The target was an HxlR family transcriptional regulator from Paenibacillaceae.

Target sequence: MIMNANNYIPKEPVTIECNIEKTLDVIGGKWAFLVIRELFCGTRRFGELQRLIPAVSPRALTTTLRHLEEKGVLERHVFPTVPVTVEYTLTPKGEDLHHILKQMKLWAAKWT

Starting minibinder: SVSMKLKERLRSYIRNKVSNYIDPETMEEKAKENGIEVDEEDESENGDGKPLFDAIIDKAAENAEDEYDEESVREAIDKILLQ

All structures and binding effects here were computed, not measured, and may be mistaken.

The first mutant was I22W, and predicted affinity fell sharply. In the binder's loop between helices 1 and 2, I22 had rested against target V84 and V86. With tryptophan there was no reliable placement of the binder, perhaps because the indole was too bulky for that patch. The starting design remained the incumbent.

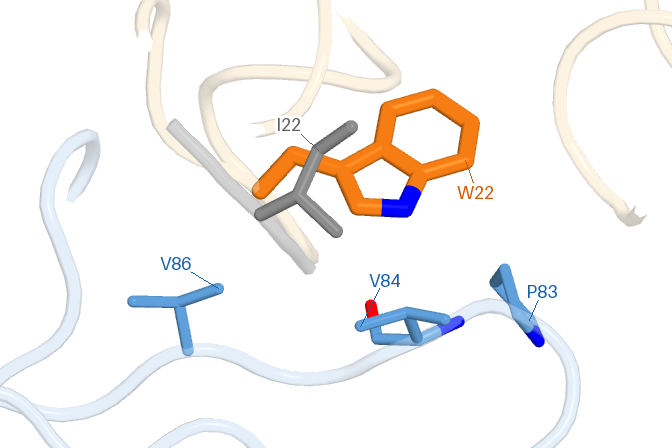
I22W beside target P83, V84 and V86, with the old side chain gray, the new one orange and target residues blue. These views use one predicted model apiece and draw its polar contacts as dashes; a bond that most other predictions lack is treated as absent in the text.

Q83S left predicted affinity about where it was. The binder's terminal glutamine only grazed target V84, and serine did the same, so there was apparently little to gain or lose. The mutation was not kept.

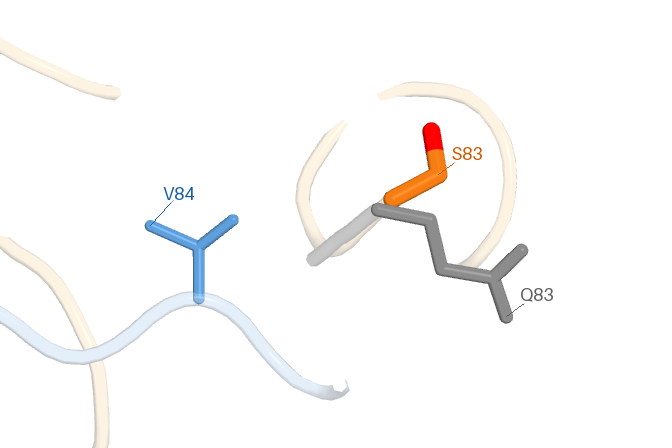
Q83S beside target V84.

For P24Y+E25Y+L82Q, the predicted effect was neutral. In binder helix 2, Y24 kept proline's contact with target F46 and added P58, while Y25 lay against target R66 and R76 but gave up the salt bridge to R76. Loop residue Q82 lost leucine's packing against target P83 but retained the backbone hydrogen bond to V84. Elsewhere, binder E28, E45 and Q83 gained contacts with target R66, A60 and P83, respectively. Gains and losses may have cancelled, and the incumbent stayed.

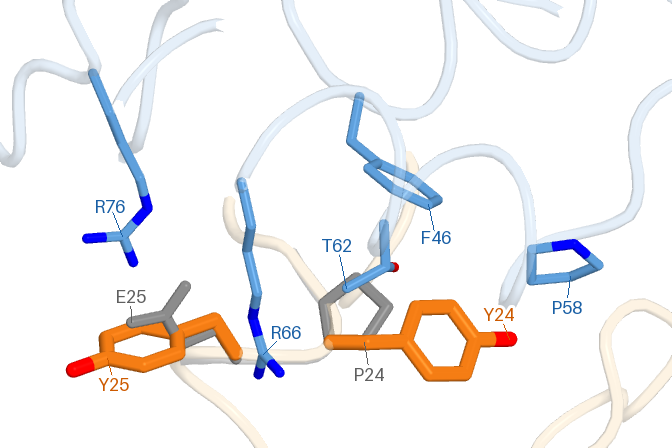
P24Y+E25Y with target F46, P58, T62, R66 and R76.

Y21I had a negative predicted effect. The tyrosine, in binder helix 1, had lain against target P83 and T85 while its backbone bonded to that of V86. The mutant could not be placed with confidence. A beta-branched side chain may be a poor substitute for a flat ring against proline.

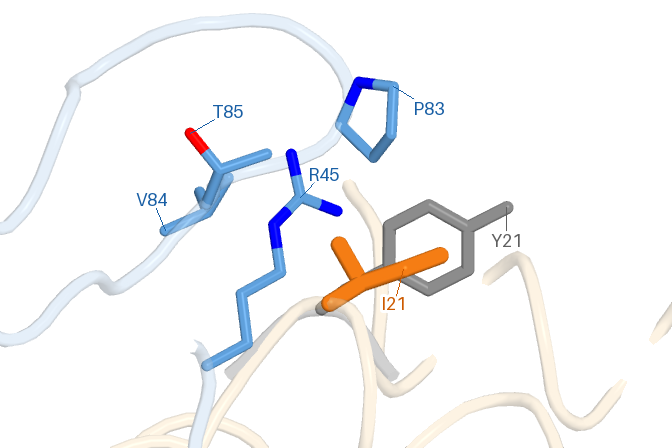
Y21I with target R45, P83, V84 and T85.

Predicted affinity fell steeply with D23E. This binder loop aspartate had formed a salt bridge with target R76, hydrogen-bonded to Y88 and nestled against F46 and V86. Glutamate preserved the charge but gave no dependable complex, suggesting that an extra methylene put the carboxylate out of register.

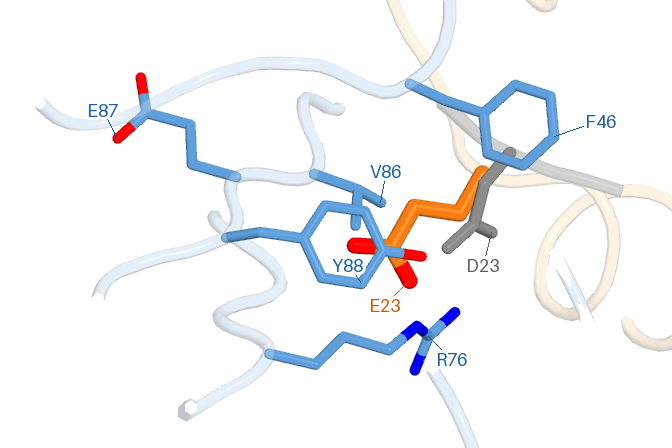
D23E laid onto the incumbent's pose, with target F46, R76, V86, E87 and Y88.

The predicted effect of I22E was strongly negative. No convincing arrangement replaced the one in which isoleucine covered target V84 and V86. Burying a carboxylate against valines would probably cost hydration and return little.

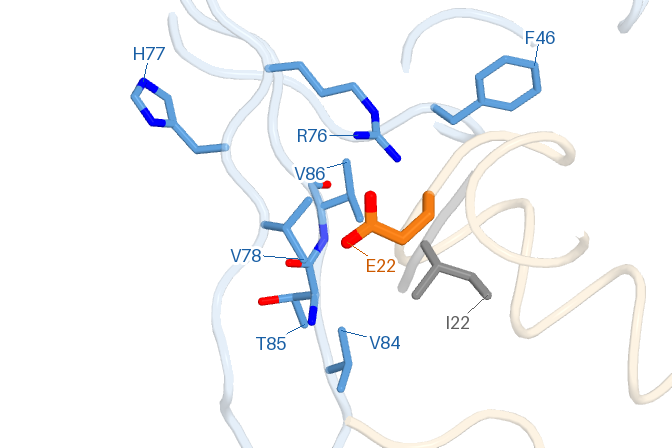
I22E laid onto the incumbent's pose, with target F46, R76, H77, V78, V84, T85 and V86.

D23H brought a large fall in predicted affinity, and the binder's position became uncertain. Histidine is larger than aspartate and lacks its negative charge, so it presumably could not reproduce the pairing with target R76 and Y88.

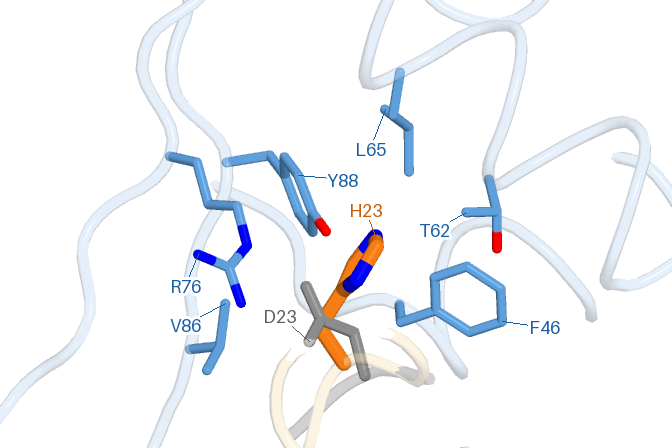
D23H laid onto the incumbent's pose, with target F46, T62, L65, R76, V86 and Y88.

With S19L, predicted affinity rose, and this mutant became the incumbent. The helix 1 residue lost serine's hydrogen bond to target Q50 but kept its backbone bond to target G47. Farther away, the binder's own G47 gained a backbone hydrogen bond with target R59. Leucine's greater helix propensity may have helped, but the local contacts did not explain the gain.

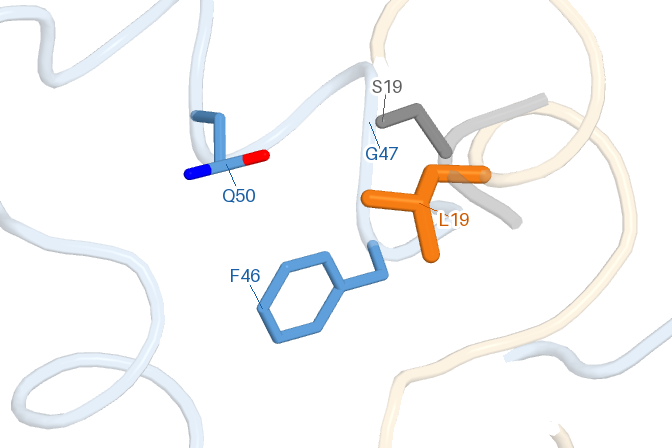
S19L with target F46, G47 and Q50.

On that background, N20R+I22K+E25M had a strongly negative predicted effect. Binder N20 had hydrogen-bonded to target R45 and R51, I22 had covered the target valines, and E25 had paired with target R76. The mutant had no well-defined binding mode. Adding positive charge near these arginines was plausibly unfavorable, as was losing isoleucine, but the mutations could not be judged separately.

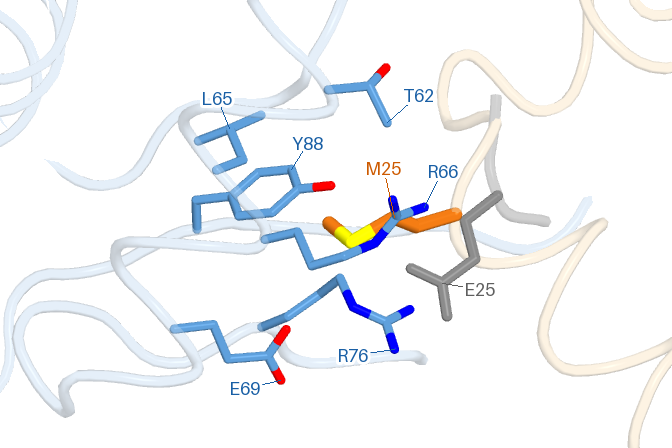
E25M with target T62, L65, R66, E69, R76 and Y88.

E25L+K30N+D42N made predicted affinity fall far below the incumbent's. Binder L25 still touched target R76 but could form no salt bridge, N30 lost lysine's glancing contact with target V84, and loop position 42 had no lasting target contact before or after. Binder Y21 gained packing against target T85, while binder L82 lost its backbone bond to target V84. The missing salt bridge may have contributed, although the earlier mutant containing E25Y had tolerated its loss.

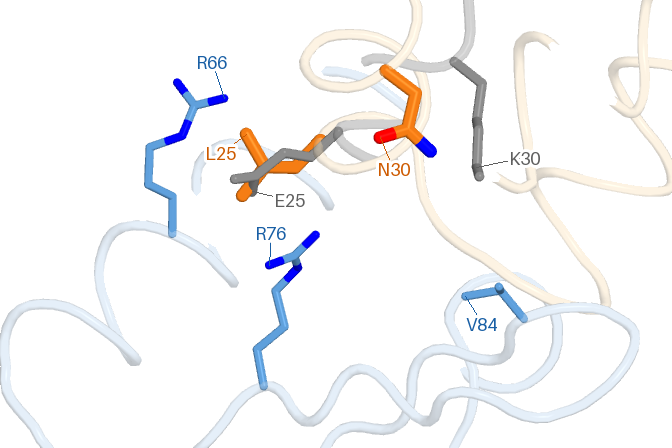
E25L+K30N with target R66, R76 and V84.

K30R was essentially neutral for predicted affinity. Arginine, in binder helix 2, made fuller contact with target V84 than lysine had, but the backbone bond between binder G47 and target R59 disappeared. These changes may have offset each other, and lysine was retained.

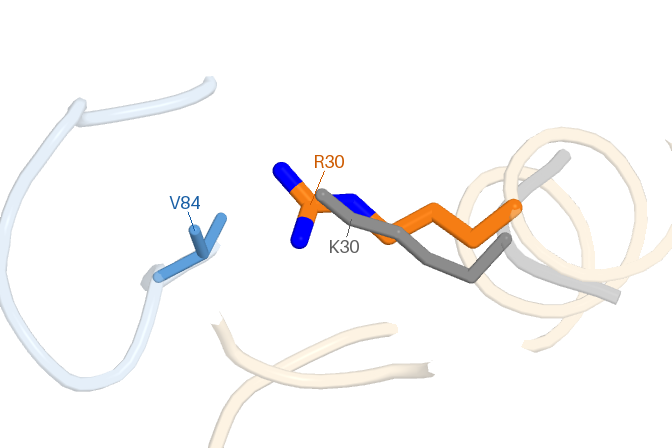
K30R beside target V84.

Predicted affinity hardly moved with L19Y. Tyrosine kept the backbone bond to target G47 and added packing against target F46, while target R59 exchanged its hydrogen bond with binder G47 for one with binder S44. The aromatic contact brought no evident net benefit, so leucine stayed.

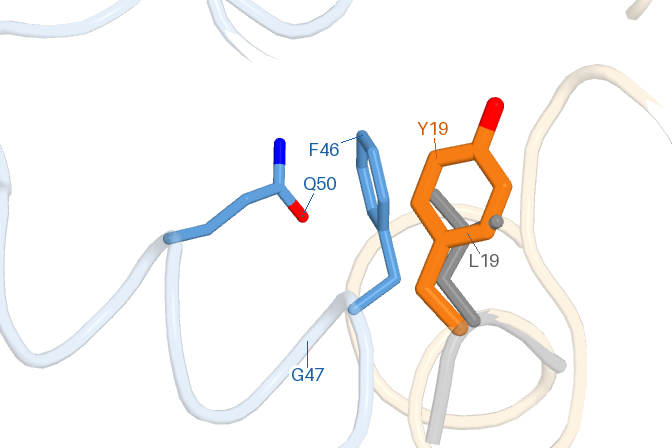
L19Y with target F46, G47 and Q50.

For L19N+T26K+K30M, the predicted effect was large and negative. In the incumbent, binder L19 had bonded to the backbone of target G47, T26 had hydrogen-bonded to target R76, and K30 had brushed target V84. The mutant yielded no trustworthy structure of the complex. Lysine at 26 might have repelled the arginine, and asparagine might have weakened helix 1, but neither was tested alone.

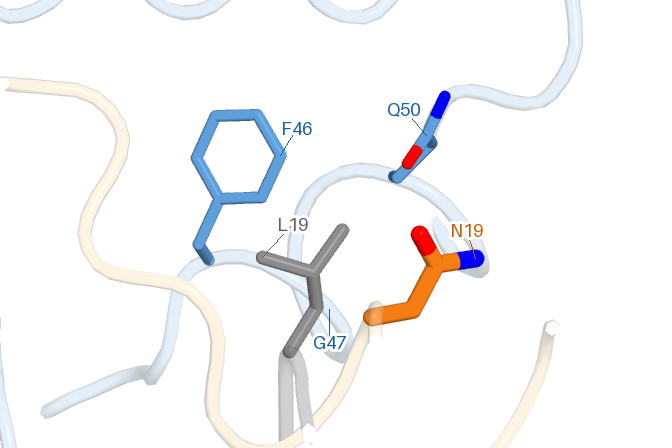
L19N with target F46, G47 and Q50.

Predicted affinity fell heavily with D23F+E25W+G47Y. The mutations removed the binder carboxylates that had paired with target R76 and replaced the loop glycine whose backbone met target R59. How the mutant would sit was unresolved. Given the earlier results at position 23, losing aspartate could have been sufficient, though the other bulky rings may have contributed.

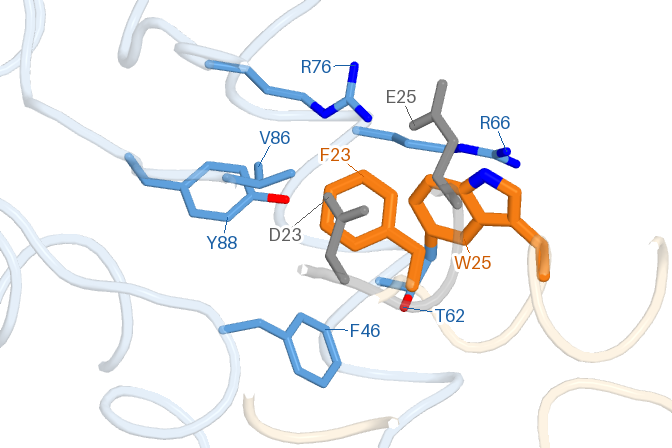
D23F+E25W with target F46, T62, R66, R76, V86 and Y88.

The predicted effect of K30A was negative, leaving the S19L design as the incumbent. Alanine no longer reached target V84, which lysine had touched lightly. Together with the tolerance for arginine, this suggested a use for length or positive charge here, although so slight a contact hardly explained the fall.

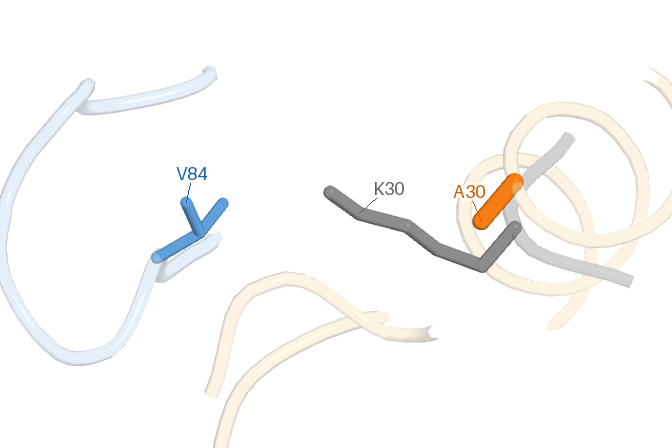
K30A beside target V84.

L19S+S44D+G49Y had a positive predicted effect and became the incumbent. In a binder loop, S44 had only skimmed target R59, whereas D44 formed a salt bridge with it. Binder G49 had made no persistent contact, but Y49 lay against target P58 and R59 and hydrogen-bonded to T62. The restored S19 kept the backbone bond to target G47, and binder E45 lost a hydrogen bond to target S57. Since serine at 19 had earlier fared worse than leucine, the gain probably came from the loop mutations, though their shares were not separated.

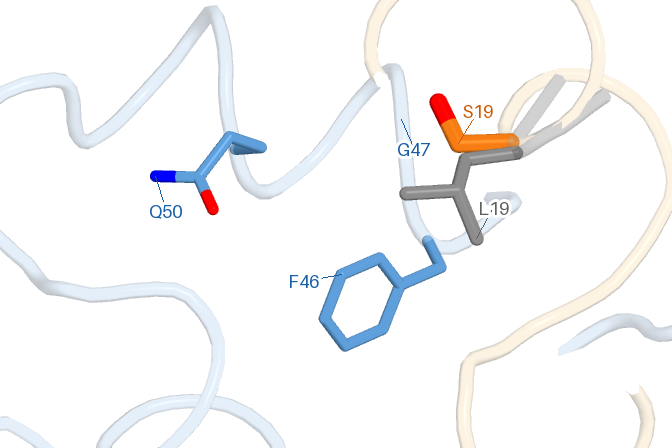
L19S with target F46, G47 and Q50.

This mutant was the best design overall. It differed from the start only by S44D+G49Y, its predicted affinity was far higher, and its interface was modelled with confidence.

Final sequence: SVSMKLKERLRSYIRNKVSNYIDPETMEEKAKENGIEVDEEDEDENGDYKPLFDAIIDKAAENAEDEYDEESVREAIDKILLQ

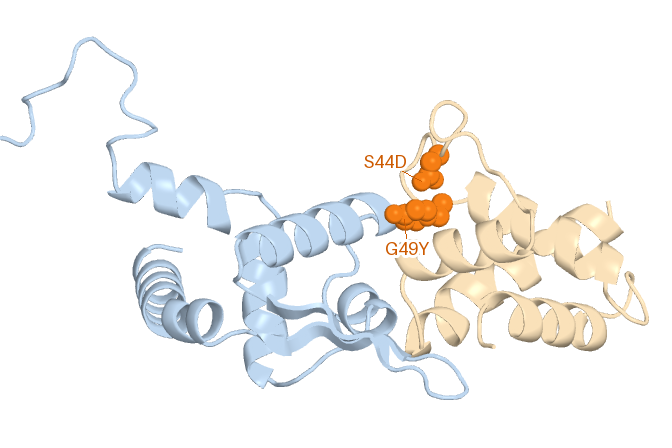
The final complex, with the target pale blue, the binder pale orange and side chains that differ from the start as orange spheres.

The predictions favored an interface built around binder residues 19 to 26. At its center were an aromatic Y21 against target P83, a compact hydrophobic I22 on target V84 and V86, and a short acidic D23 engaging target R76 and Y88. Around them, binder N20 hydrogen-bonded to target R45 and R51, P24 met target F46, E25 paired with target R66 and R76, and T26 bonded to target R76, although none of these was mutated alone. Backbone bonds from binder positions 19 and 82 survived some changes of side chain, and position 30 did better with a long basic residue than with alanine.

At target P58, R59 and T62, the predictions favored a binder loop combining an acid at 44 with a tyrosine at 49, with G47 supplying a backbone bond and D48 resting against target P58. They disfavored great bulk or charge at 22, isoleucine at 21, and every replacement tried for D23, even glutamate. Combinations that put positive charge near the target's arginines also fared poorly.